Client: The target is a DUF4364 domain-containing protein from Bacillota, possibly a single domain of it: MERFGFIHEKLDIKILILFVLSRLPSPVSFETLSDLVMVDDGFDYFEYSQCLAELVRTGHIEQNENSYKITTLGAEHGDTVESSIPYSVRSRAERKAQPLIAKMKRDRQILTSHEMQKDGGVKVSLSLSDGIGNVISMSVLSSDEEQAKTIEKNFRSGAENIYHKIIKLLTEQE

The starting design is an 80-residue minibinder: MSKYKVADEAGQEAFFAAVAREFQESLERWEERGADIDEGLFFLAFVAIKKIEKGVEEGYLESPDSELYEELKEIVRKFQ

Predicted starting complex, target first:
Amino acid sequence: MERFGFIHEKLDIKILILFVLSRLPSPVSFETLSDLVMVDDGFDYFEYSQCLAELVRTGHIEQNENSYKITTLGAEHGDTVESSIPYSVRSRAERKAQPLIAKMKRDRQILTSHEMQKDGGVKVSLSLSDGIGNVISMSVLSSDEEQAKTIEKNFRSGAENIYHKIIKLLTEQE
Amino acid sequence: MSKYKVADEAGQEAFFAAVAREFQESLERWEERGADIDEGLFFLAFVAIKKIEKGVEEGYLESPDSELYEELKEIVRKFQ
Repeated sequence: MERFGFIHEKLDIKILILFVLSRLPSPVSFETLSDLVMVDDGFDYFEYSQCLAELVRTGHIEQNENSYKITTLGAEHGDTVESSIPYSVRSRAERKAQPLIAKMKRDRQILTSHEMQKDGGVKVSLSLSDGIGNVISMSVLSSDEEQAKTIEKNFRSGAENIYHKIIKLLTEQE
Repeated sequence: MSKYKVADEAGQEAFFAAVAREFQESLERWEERGADIDEGLFFLAFVAIKKIEKGVEEGYLESPDSELYEELKEIVRKFQ
């Protein structure tokens, strides 16, 4: 029986996998990736699983236990070839991935906490990241817990702007 | 001028040679990783094909036609 989807060949399955992974700001589990990629009736789960394993072996995807991340090689090659996948399939995959992309961006970008010190101060820890590495990470001493909470609240509401102002002060200040 | 000029014959030959070199370097990296070359050979060939076609689209090449281009297409058909 001939399948009706648009994605029939191992080549196209691999391109679709790389396309989806290139949109994700953070590594994902095997299960999550399969849910995002399985958007076409032209291939099945076994074919998908084989293609994913091959991309790991060839260095296009990095696997750490149940965590999958596109490599620099995978991103470069995927970008070169992604237009060979029909627009309708790419659009469907992007729409399916969008809720997760938004969640990942929220979850990984801004972290705040505070810790009471034995000597009376309050240490406030703040970080902004892009899911792969730190954009900025800092500790500040606060006089009390109320000030610490204000610092955390303001950082959460404007971390990128605060980062840009810090960079400006450190690079253009005279 | 509204677009780039197509490279001369020597420049076009150098373009194809660069694609072939990149393809060979990718295969060498796979050997170092211990990867089964047959599993990914057609994907690398397809990437090389797309680089050639992009060279035509961007006006650097007059045509994709070459011995390299035909060899790459045969690899994709053979191992897919």

Where do they meet?

Consultant: At a mostly helical site, where the target's hydrophobic Leu11, Ile15, Leu18 and Val81 lie among polar residues such as Lys14, Glu54, Arg57, Thr58, His60, His77 and Thr80. The binder faces it with helix 2 and part of helix 1. All structures and effects discussed here are computed predictions, untested by experiment.

Client: If p.Phe42Glu goes into the binder in the first trial, is the complex more or less stable?

Consultant: More stable, by prediction. On helix 2, Phe42 rests against target Leu11, and glutamate keeps that contact, while binder Phe43 gains one with target Val81. Possibly this position suits a flexible polar side chain better than an aromatic ring. This variant becomes the parent sequence, the best design so far, on which further edits are made.

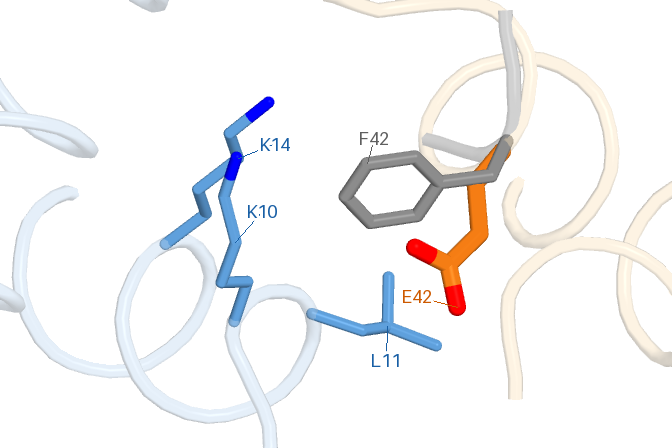
Binder edit p.Phe42Glu, with the old side chain gray, the new one orange, and target Lys10, Leu11 and Lys14 blue. In every panel, a dashed line is a polar contact in that particular model; some don't hold up in repeat predictions, and the text doesn't count them.

Client: Gain, loss or no change from p.Arg29Phe?

Consultant: No change is predicted. Arg29, on binder helix 1, has no lasting contact with the target, and phenylalanine only grazes target Thr58, probably burying too little surface to matter. The parent sequence stays as it is.

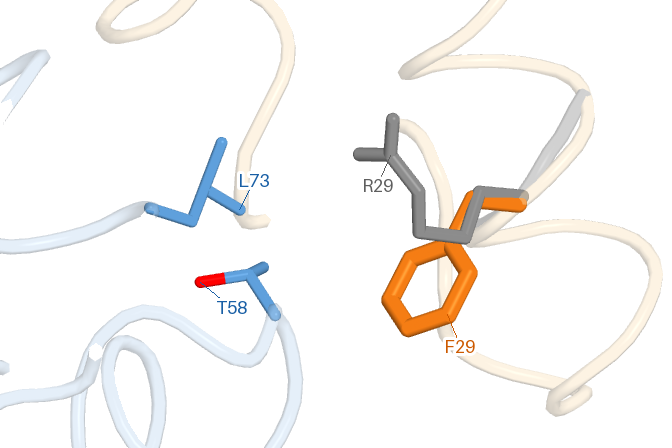
Edit p.Arg29Phe with target Thr58 and Leu73.

Client: Tell me whether p.Phe46Val affects how the binder binds the target.

Consultant: It seems to: predicted binding weakens. From helix 2, Phe46 spans target Leu11, Ile15, Val81 and Ser84, whereas valine reaches only Leu11. Valine is hydrophobic too, but apparently too short to cover this patch. Phe46 stays.

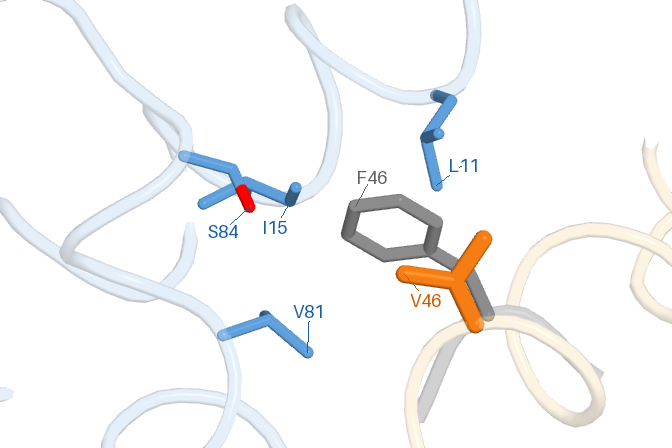
Edit p.Phe46Val with target Leu11, Ile15, Val81 and Ser84.

Client: Will p.Ser26Thr let the binder engage the target more strongly?

Consultant: Yes, more strongly, as modelled. Ser26 on helix 1 brushes target His77, and threonine makes no consistent contact, so the contacts don't explain the gain. The edit joins p.Phe42Glu in the parent sequence.

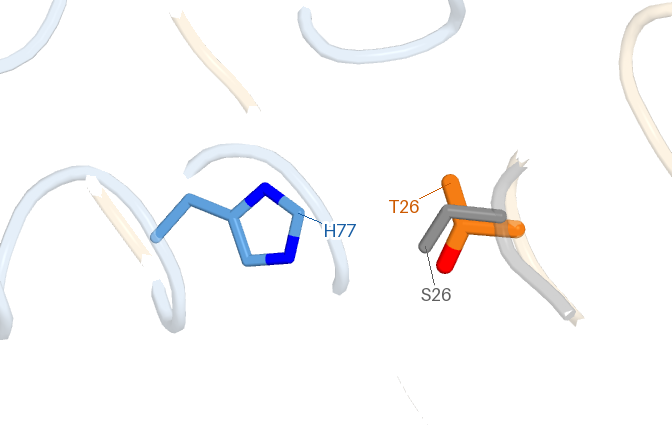
Edit p.Ser26Thr with target His77.

Client: With p.Phe43Trp in the binder, would the complex be more or less stable?

Consultant: Less stable, the prediction says. Phe43 on helix 2 nestles among target Leu11, Lys14, Leu18, His60, His77 and Val81. Tryptophan keeps these, adds target Ile15 and hydrogen-bonds to both histidines. Elsewhere, binder Lys54 gains a hydrogen bond to the backbone of target Asp79, but binder Glu39 loses its backbone hydrogen bond to target Lys14. The larger ring may shift how the helix sits, costing more than the added contacts repay. The edit is dropped.

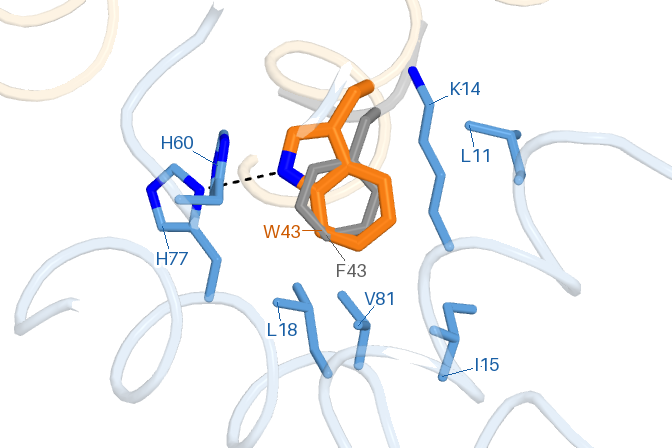
Edit p.Phe43Trp with target Leu11, Lys14, Ile15, Leu18, His60, His77 and Val81.

Client: Is p.Phe43Ile a gain, a loss or no change?

Consultant: A large predicted loss. This variant cannot be placed reliably on the target, so it has no contacts to compare. Presumably the short, branched isoleucine cannot fill the pocket that the flat ring occupies. The parent sequence keeps Phe43.

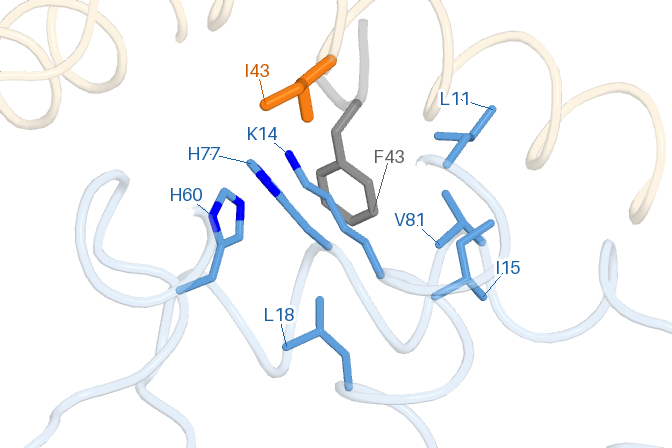
Edit p.Phe43Ile laid onto the parent sequence's pose, with target residues including Leu11, Leu18, His60 and His77.

Client: Does p.Arg33Lys affect binding?

Consultant: It doesn't appear to in the predictions. In this comparison neither side chain holds a contact with the target from helix 1, and the positive charge is conserved. Arg33 remains.

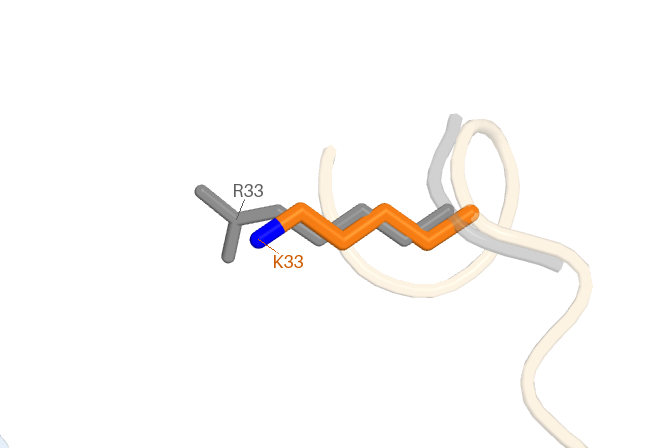
Edit p.Arg33Lys, with no target residue near enough to draw.

Client: Will p.Lys50Tyr give a stronger hold on the target?

Consultant: No, a weaker one is expected. Lys50 on helix 2 lies against target Val81. Tyrosine touches target Thr80, Val81 and Ser84 and hydrogen-bonds to target Ser83. Binder Glu42 also gains packing and a hydrogen bond with target His8, and binder Phe46 reaches target Phe4, but binder Phe43 loses target Val81. The ring may trade a good central fit for peripheral contacts. Lys50 stays.

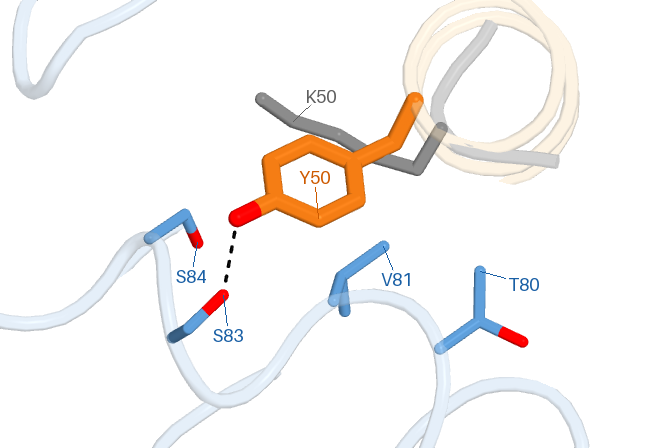
Edit p.Lys50Tyr with target Thr80, Val81, Ser83 and Ser84.

Client: Would p.Gly40Ser make the complex more or less stable?

Consultant: Less stable, as computed. Gly40 on helix 2 skims target Thr58, and serine makes only glancing contact with target Lys14, Glu54 and Thr58. Even a small side chain may crowd this spot, though the contacts don't settle the cause. The parent sequence keeps glycine.

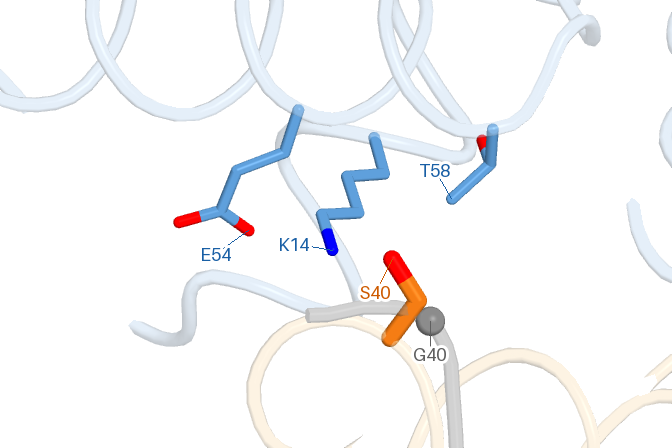
Edit p.Gly40Ser with target Lys14, Glu54 and Thr58.

Client: Gain, loss or no change in the trial of p.Glu42Trp?

Consultant: A large loss is predicted. Glu42 touches target Leu11 and sits near the like-charged target Glu9. Tryptophan keeps the Leu11 contact and removes that repulsion, yet binder Phe43 loses target Leu18 and His77, and binder Glu39 loses its backbone hydrogen bond to target Lys14. Since phenylalanine also trails glutamate here, aromatic bulk plausibly unsettles the neighbouring contacts. Glu42 is retained.

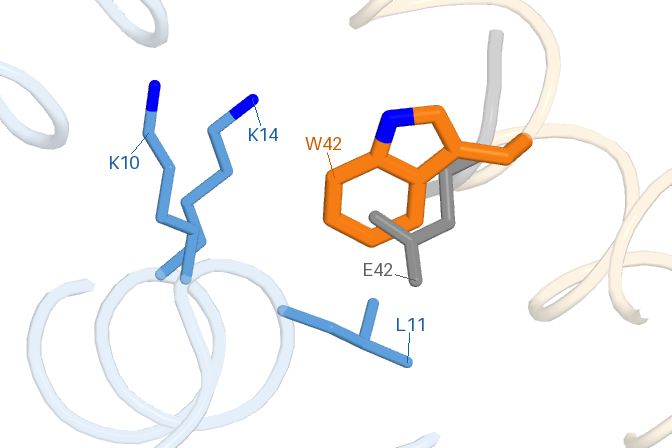
Edit p.Glu42Trp with target Lys10, Leu11 and Lys14.

Client: Tell me whether p.Arg29Phe affects binding in the current parent sequence.

Consultant: It seems to: predicted binding improves. Arg29 again has no stable partner, but phenylalanine now settles against target Leu73, a good hydrophobic match, although binder Trp30 loses contact with target His60. The only sequence difference from the earlier trial of this edit is binder Thr26, about one helical turn away, which may help position the ring. The parent sequence takes on Phe29.

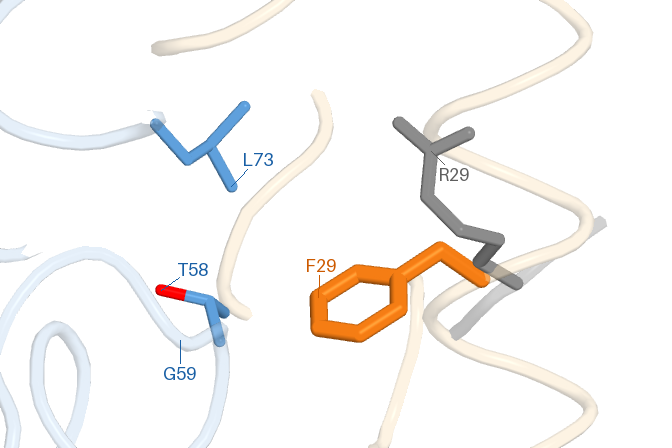
Edit p.Arg29Phe with target Thr58, Gly59 and Leu73.

Client: Will p.Val47Ser let the binder engage more strongly?

Consultant: No, less strongly, by prediction. Val47 on helix 2 fits against target His77, Thr80 and Val81, while serine retains only His77. A smaller, polar side chain probably leaves nonpolar surface uncovered. Val47 stays.

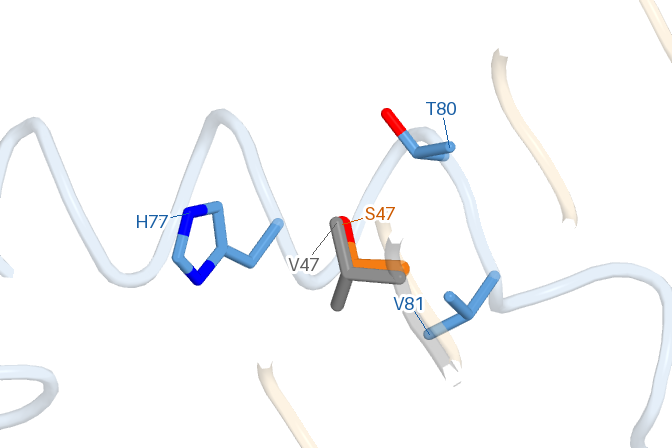
Edit p.Val47Ser with target His77, Thr80 and Val81.

Client: If p.Arg21Glu goes in, is the complex more or less stable?

Consultant: About equally stable, as modelled. Neither residue at this helix 1 position keeps in contact with the target, which likely explains why reversing the charge matters so little. The edit is not carried forward.

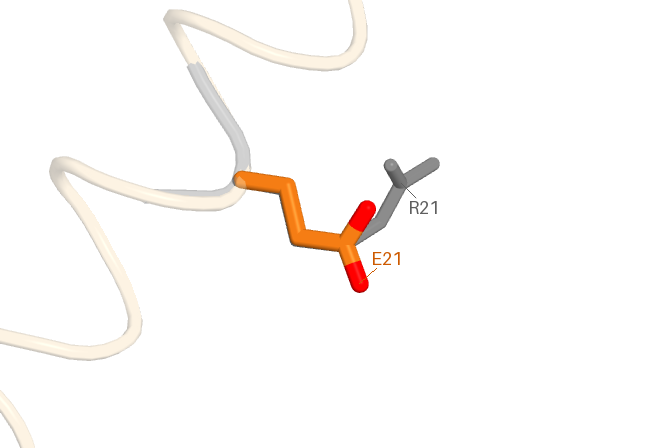
Edit p.Arg21Glu, with no target residue close enough to show.

Client: Gain, loss or no change from p.Leu44Thr?

Consultant: A large computed loss. Leu44 on helix 2 only brushes target His77, and threonine actually contacts it more fully, so the contacts don't account for this. Leucine may support the binder's own fold, and beta-branched threonine is generally less suited to helices. Leu44 remains.

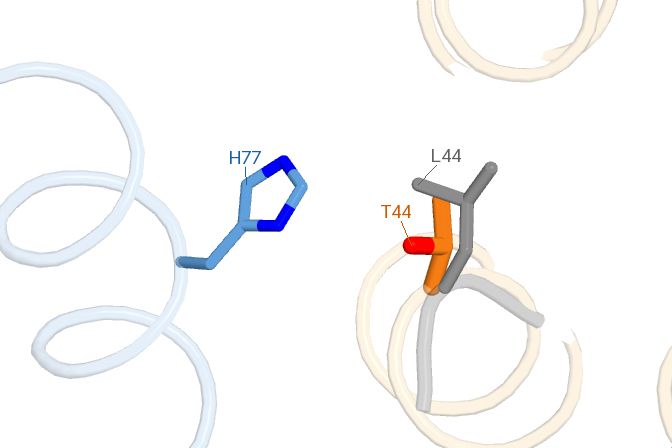
Edit p.Leu44Thr with target His77.

Client: Does p.Glu39Asn affect how the binder binds?

Consultant: It seems to: predicted binding weakens greatly. Glu39 on helix 2 forms a salt bridge with target Arg57, despite lying against the like-charged target Glu54. Asparagine keeps the Glu54 contact and the backbone hydrogen bond to target Lys14, but the salt bridge disappears, and binder Phe29 loses target Leu73. The charge pair appears to be worth more than relief from the repulsion. Glu39 stays.

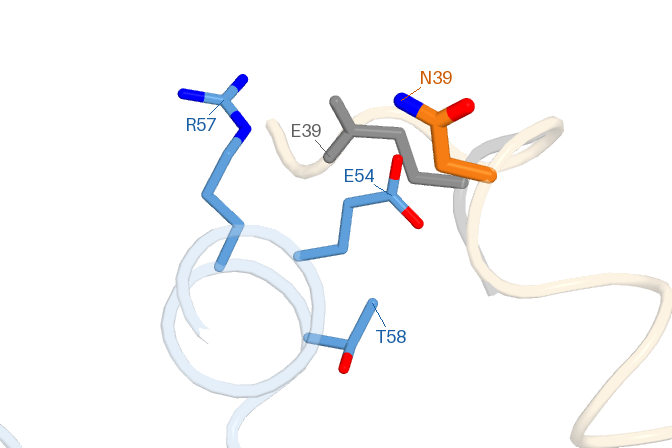
Edit p.Glu39Asn with target Glu54, Arg57 and Thr58.

Client: Which design is best overall?

Consultant: The one carrying p.Ser26Thr, p.Arg29Phe and p.Phe42Glu, which ranks far above the start and has a confidently predicted interface: MSKYKVADEAGQEAFFAAVAREFQETLEFWEERGADIDEGLEFLAFVAIKKIEKGVEEGYLESPDSELYEELKEIVRKFQ

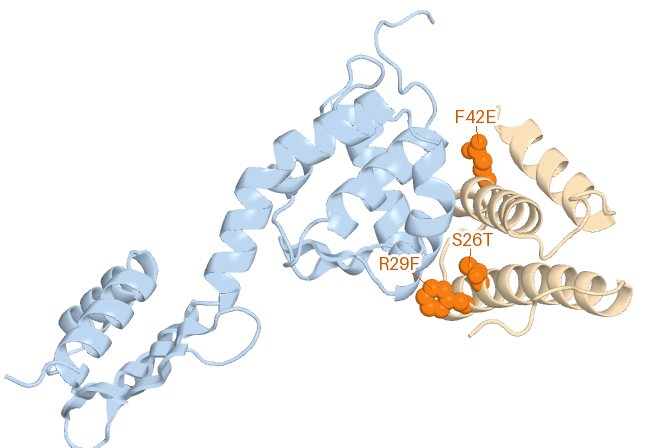
The final complex, with the target pale blue, the binder pale orange and side chains that differ from the start as orange spheres.

Client: What does this target want from a binder?

Consultant: The predictions favor a closely fitted hydrophobic face on binder helix 2: Phe43 in the pocket lined by target Leu18, His60 and His77, Phe46 across target Leu11, Ile15 and Val81, and Val47 against target Thr80 and Val81. Around that face, they favor binder Glu39 paired with target Arg57, along with the binder's Gly40, Glu42, Leu44 and Lys50. On helix 1 they favor Thr26 and, in its presence, Phe29 against target Leu73, while binder positions 21 and 33 tolerate the edits tried.

They disfavor replacing the binder's Phe43 with either a larger ring or a short branched chain, shrinking positions 46 or 47, putting aromatics at 42 or 50, placing serine at 40 or threonine at 44, and removing the charge at 39. Extra contacts do not appear to help when they disturb the existing fit.